Q: The target is an EthD domain-containing protein from Herpotrichiellaceae, possibly just one domain of it, and the starting design is a 68-residue minibinder.

Target: MSLQKVDRISILCKRKPGISEDEFHNYWANHHGPLCQELLCKYGIIKYNQFHITPEYKDKLAAFGVQAPSYDGMAEFLVHRFEDMVTFFTAPEYLEKIRPDELKFVDQDTIIFLAGVDYVVVDNNKPVVHKGDSAFSDRRMKNIYPSKL

Starting binder: RRKMSDEESEELIKLLARLATLMERGDPRAPHRFEELERRLGDYVSDPFERMVLRFFAFLQAKRARRA

Backbone model:
């Protein structure tokens, strides 16, 4: 397995008021996901993943006294550069076709963006050794995106 | 300032999509449309996504100017 620097953008959200958990998860996976596929590939998104926080898994945590999270999903994007996500979210095709669809099932007031880097320590049940250029460094953090505009 | 309704969000998104098209084409109307949208968003407290998109447009404009 080769190691590469990737940026992660994650978007936490709650389902839109008035829809059921079943409606949210089915719409996101079976309609919204496929709607996005071609455009995500066009804009060089390495991986798009849907983390579905379903009632079954909320119940699993609650059964052990762990507080269940109040969110319903997290969209996760791996990109080569943060600018790739900037370009995607400003694309006419995204704004015309994908963004309006998000209004149908996502509570817009609950959206939280997270941006960072993935630093893989164990992969496929095996240790990952970081040496030389793959070692974590403050210099990589400074080169992730441009200064504030 | 006030919260944006679903109907207001849909209208704003349409205007942002039109701005995106103008910018891709290098249309001279893009700066005026950007300023109009900036003013409209100034009236709302809780519309973080669309405000972020406008900030992304400003970033792309600045980057393009440095490369030219």

How does the binder sit?

A: Every structure and effect on binding here is a computational call, not a measurement. The binder docks through helices 1 and 3. On helix 1, I13, L16, A17 and A20 lie along a target stretch that includes P92, L95, P100 and L103. From helix 3, F49, M52, V53, F56, F57 and L60 cover a largely nonpolar target patch including F82, V86, F89, T90 and F113. Binder K3, D6, E50 and K63 form salt bridges with target D109, K16, R99 and E83, respectively.

Q: How does the binder mutation pair A20I/E24A change affinity for the target?

A: It probably lowers it sharply. Both helix 1 residues originally rest on target P92, and the variant has no reliable docked position. Isoleucine may be too bulky where alanine fits, but the two mutations cannot be judged separately.

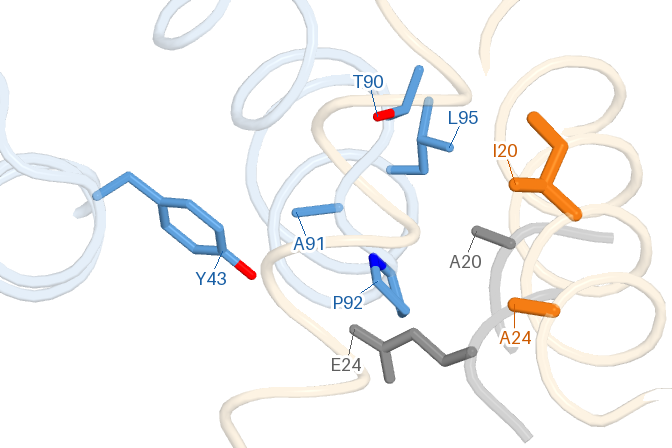
A20I/E24A is overlaid on the earlier pose near target T90, P92 and L95, with old side chains gray, new ones orange and target residues blue. These views use one predicted model apiece and draw its polar contacts as dashes; a bond that most other predictions lack is treated as absent in the text.

Q: Does the L60A variant still hold onto the target as well as before?

A: No, it is predicted to hold on less well. On helix 3, L60 covers target V86 and T90, while alanine makes no lasting contact. The leucine's reach probably lets it bury that surface.

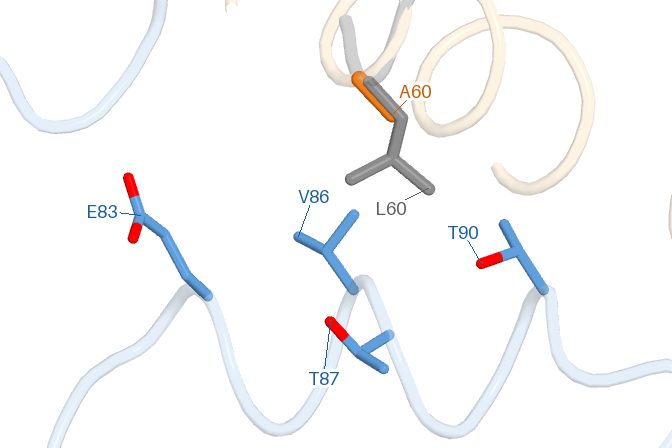
L60A is shown with target E83, V86, T87 and T90.

Q: How is the thermodynamic favourability of binding affected by L16N/F59M?

A: The computed favourability drops steeply, and no dependable pose remains. Before the change, L16 on helix 1 meets target L95, and F59 on helix 3 meets target P146 and L149. A polar asparagine is a poor partner for leucine, though either mutation could be responsible.

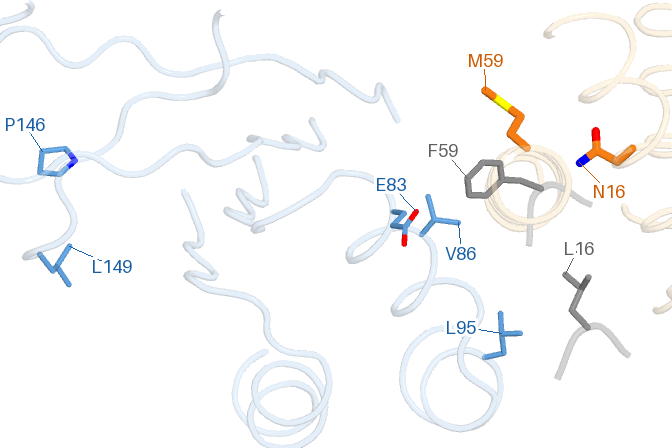
L16N/F59M is shown with target V86, L95, P146 and L149.

Q: Would E10P/F56M likely compromise the binder's hold?

A: Yes, likely severely, and the variant cannot be placed with confidence. E10 only grazes target L103, but it lies within helix 1, where proline would interrupt backbone hydrogen bonding. F56, on helix 3, nestles against target F82, V86, F89 and T90. A distorted helix or altered packing could each account for the loss.

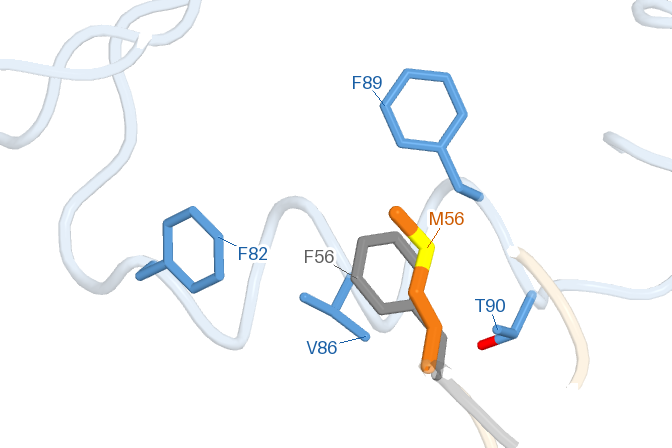
F56M is shown with target F82, V86, F89 and T90.

Q: Does E24Y/L60A weaken or strengthen binding?

A: It is predicted to weaken it. Tyrosine removes a negative charge near target E93 but does not keep E24's contact with target P92. A60 again falls short of target V86 and T90, and binder L16 loses target L95. Since L60A alone also fares worse, the tyrosine offers no evident rescue.

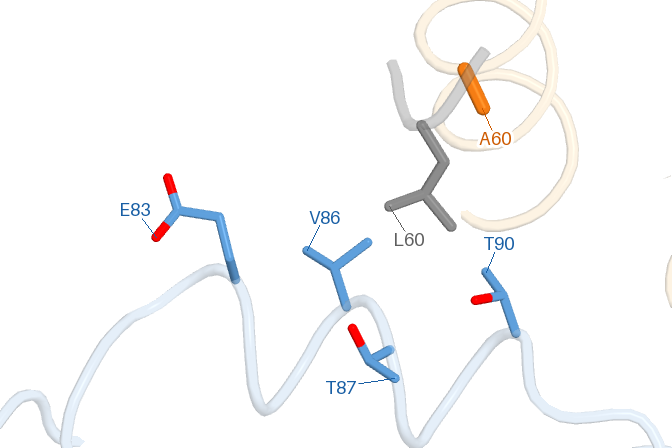
L60A is shown beside target V86, T87 and T90.

Q: Evaluate M52Q/F59K: better binder, worse binder, or equivalent?

A: A much worse binder, by prediction, with no trustworthy pose. M52 originally lies against target F113, and F59 against target P146 and L149. Both mutations put polar groups on helix 3 where nonpolar ones meet the target, which plausibly makes burial costly.

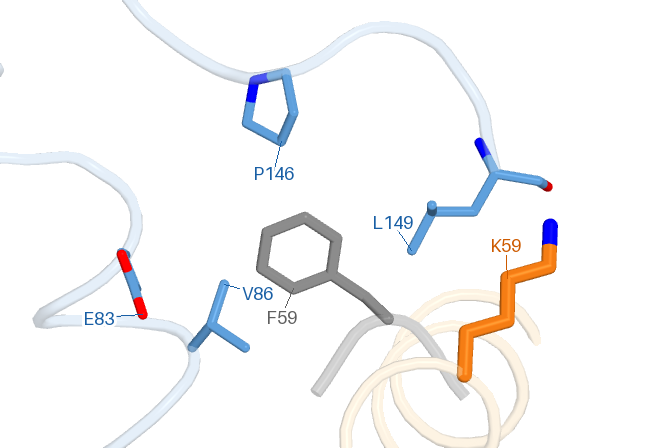
F59K is overlaid on the earlier pose near target E83, V86, P146 and L149.

Q: How does H32G/F59A change affinity?

A: It probably leaves it about unchanged, so the starting design remains the running best. Position 32, on helix 2, has no stable target contact either way. A59 gives up target P146 and L149, and binder K63 loses both its salt bridge with target E83 and its proximity to the like-charged target R81. The F59 ring thus looks dispensable. That casts suspicion on L16N and M52Q in the earlier pairs, although methionine or lysine at 59 could cause trouble that alanine avoids.

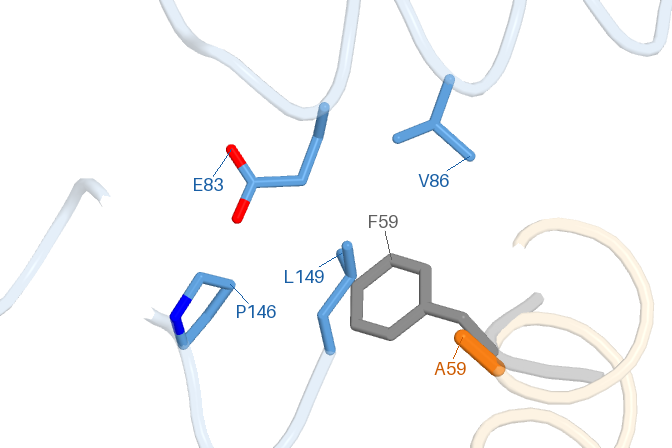
F59A is shown with target E83, V86, P146 and L149.

Q: Does the E50D variant hold on as well as before?

A: Yes, and it is predicted to hold even better, so it becomes the running best. Near the start of helix 3, both glutamate and aspartate form a salt bridge with target R99. The shorter side chain may secure that pairing with less loss of flexibility, but the contacts alone do not explain the gain.

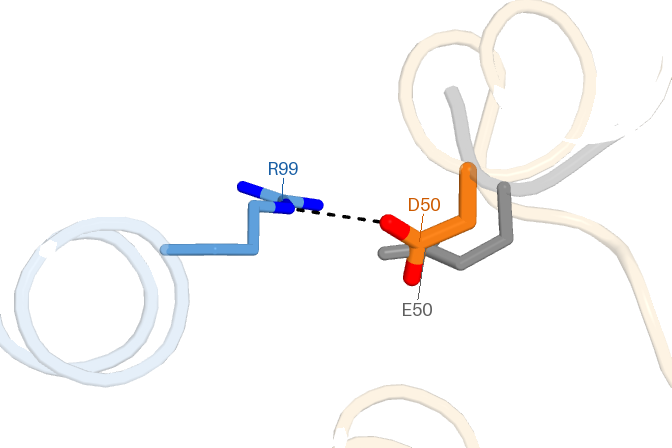
E50D is shown with target R99.

Q: How does S9Q/R67A affect the favourability of binding?

A: It goes up in the prediction, and both mutations join E50D in the running best. On helix 1, S9 touches target L103, while the longer glutamine reaches target Q108 as well. Position 67, at the end of helix 3, makes no consistent contact before or after. The added reach is a plausible cause, but neither mutation is tested alone.

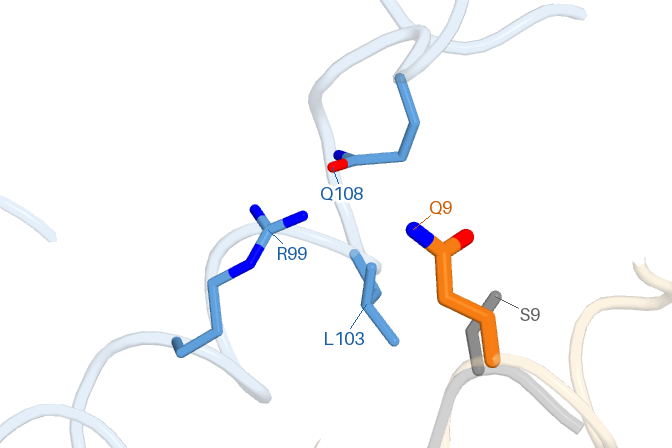
S9Q is shown with target R99, L103 and Q108.

Q: Would F49L/V53A likely compromise the hold?

A: Yes, the expected loss is large. F49, early in helix 3, fits among target F89, Y94, R99 and F113, and leucine keeps all but Y94. V53 only brushes target F89, T90 and L95 in the running best, and alanine brushes just T90. Binder M52 gains target V86, but F56 loses target F82 and F89, and F57 loses target L95. Shrinking both residues seems to unsettle the neighbouring packing, with each one's share unknown.

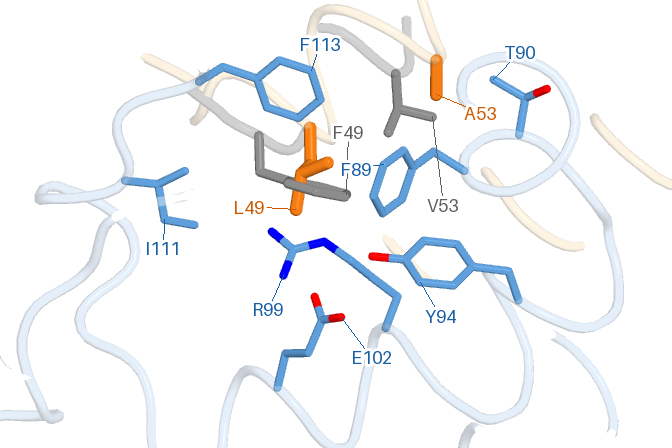
F49L/V53A is shown with target F89, T90, Y94, R99 and F113.

Q: Does F56Y weaken or strengthen binding?

A: It greatly weakens predicted binding. Tyrosine keeps target V86 and T90 but loses target F82 and F89. Although binder V53 gains target T90, binder L16 and F57 lose target L95, and L60 loses target V86. The added hydroxyl probably finds neither room nor a partner in this greasy spot, shifting the interface.

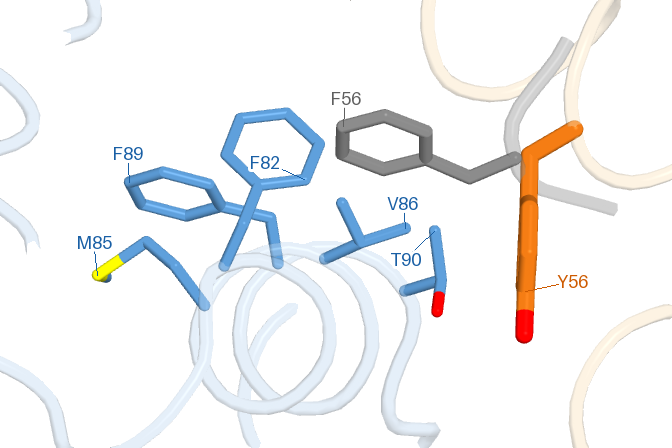
F56Y is shown with target F82, M85, V86, F89 and T90.

Q: Is F56M on its own better, worse or equivalent?

A: Roughly equivalent in predicted binding, and it is not carried forward. Methionine keeps target V86 and F89 while giving up target F82 and T90. A flexible nonpolar chain apparently suffices, so tyrosine's problem is more likely its hydroxyl than the lost F82 contact. This also points to the proline in E10P/F56M, though that pair is built on the starting design.

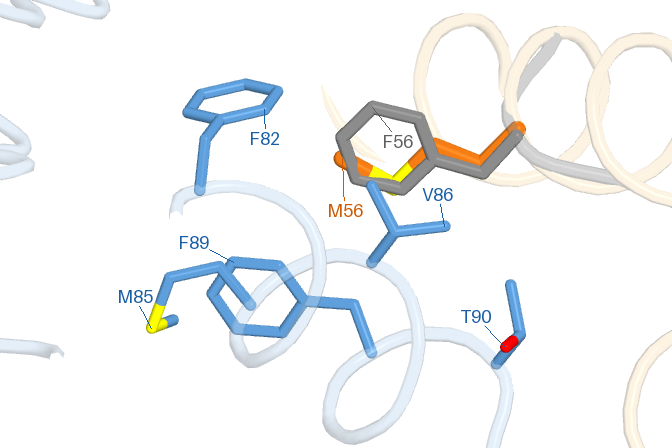
F56M is shown among target F82, M85, V86, F89 and T90.

Q: How does A20V/F57H change affinity?

A: It probably lowers it a great deal, leaving no credible pose. In the running best, A20 sits against target P92, and F57 on helix 3 covers target T90 and L95. Valine adds branched bulk and histidine makes the ring polar, and either could be disruptive. Both variants that enlarge A20 fare badly, but each carries another mutation.

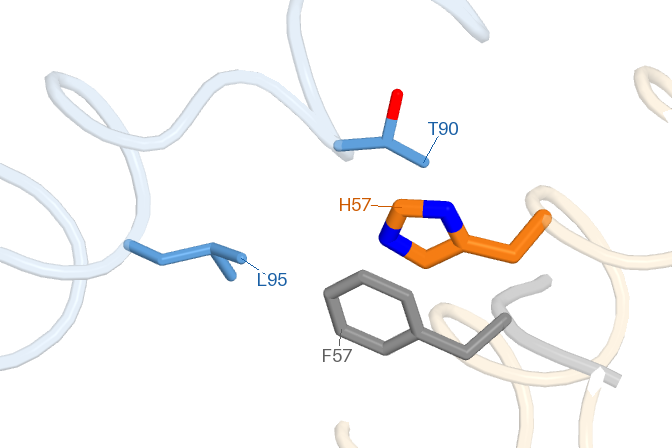
F57H is shown with target T90 and L95.

Q: Does the F57Q variant hold on as well as before?

A: No, its predicted hold is far weaker, and its placement is uncertain. This mutation alone replaces the ring against target T90 and L95 with a polar amide. The site appears to need nonpolar cover, which would fit the histidine result too.

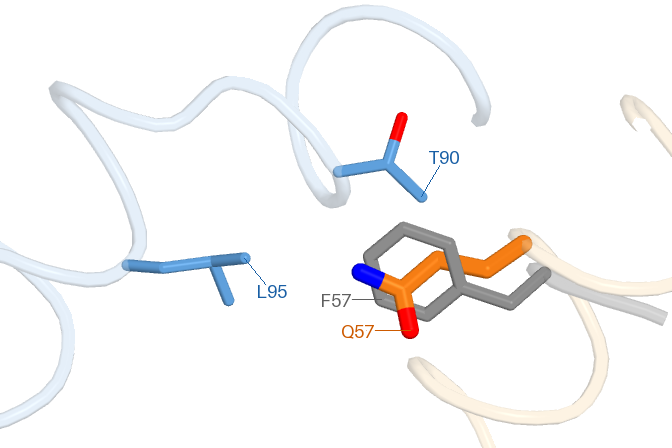
F57Q is shown with target T90 and L95.

Q: How does D47R affect the favourability of binding?

A: It is essentially unaffected in the prediction, and the running best stays. D47, in the loop before helix 3, forms a salt bridge with target R99. Arginine puts a like charge there instead, but reaches target Q108. Binder S46 gains a hydrogen bond to the backbone of target D109, and binder P48 also meets D109. Meanwhile binder Q9 loses target Q108, and the salt bridges from binder D6 and K63 disappear. The gains and losses may roughly cancel.

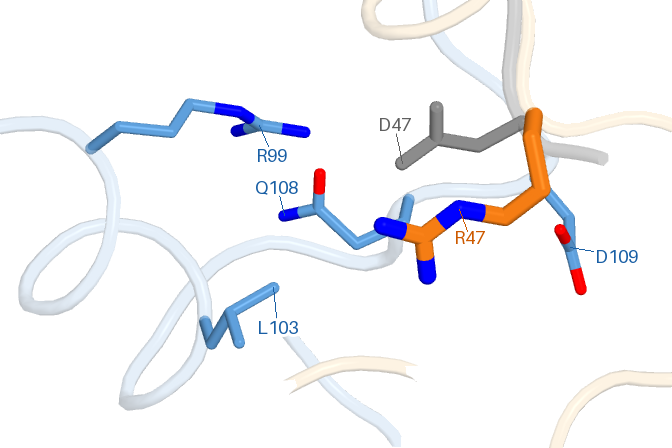
D47R is shown with target R99, L103, Q108 and D109.

Q: Would E10D likely compromise the hold?

A: Yes, it likely would. Either acid only skims target L103, but binder Q9 loses target Q108. That contact also vanishes with D47R at no net cost, so it is an incomplete explanation. Aspartate is less favourable than glutamate within a helix and may loosen helix 1, consistent with the suspected effect of proline here.

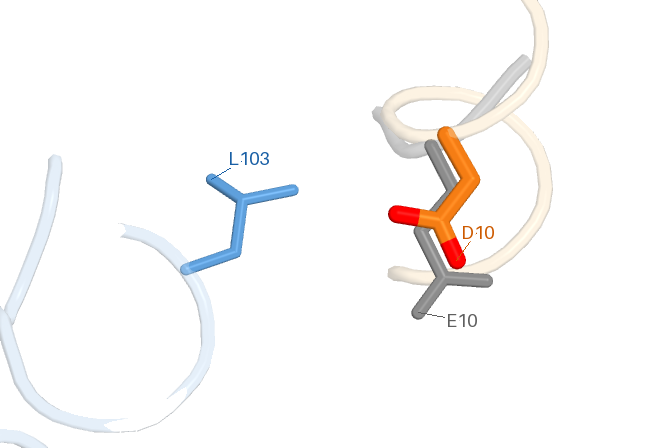
E10D is shown with target L103.

Q: Which design is best overall?

A: The S9Q/E50D/R67A variant, which has a confidently modelled interface and is predicted to bind far better than the start.

Final binder: RRKMSDEEQEELIKLLARLATLMERGDPRAPHRFEELERRLGDYVSDPFDRMVLRFFAFLQAKRARAA

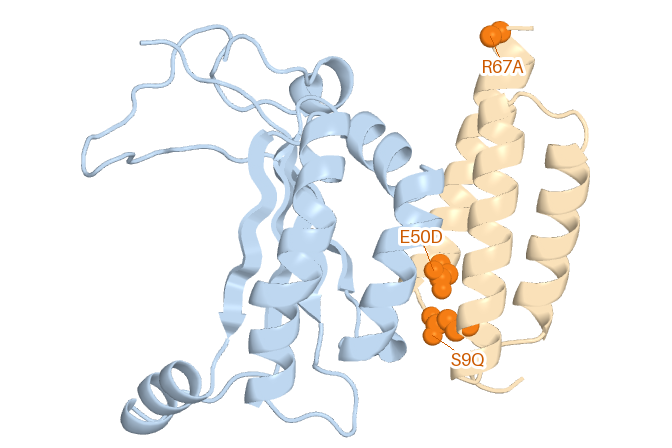
The final complex shows the target in pale blue and the binder in pale orange, with side chains that differ from the start as orange spheres.

Q: What does this target want from a binder?

A: The predictions favor nonpolar cover from helix 3 over target V86, F89, T90, L95 and F113. The clearest evidence is for phenylalanine at binder position 57, phenylalanine or methionine at 56, and leucine at 60. Paired mutations also support keeping F49, M52 and V53, along with L16 and a small A20 on helix 1. Binder I13 lies against target R99, P100 and L103 but is untested.

Around that core, the predictions favor aspartate at binder position 50, facing target R99, and glutamine at 9, reaching target L103 and Q108, though the latter's gain comes together with R67A. Binder F59, D47 and the K63 salt bridge appear more negotiable. The changes to avoid are a hydroxyl on the ring at 56, polar residues at 57, alanine at 60, and aspartate or probably proline at 10. Extra bulk at 20 and polar groups at 16 or 52 are suspect as well.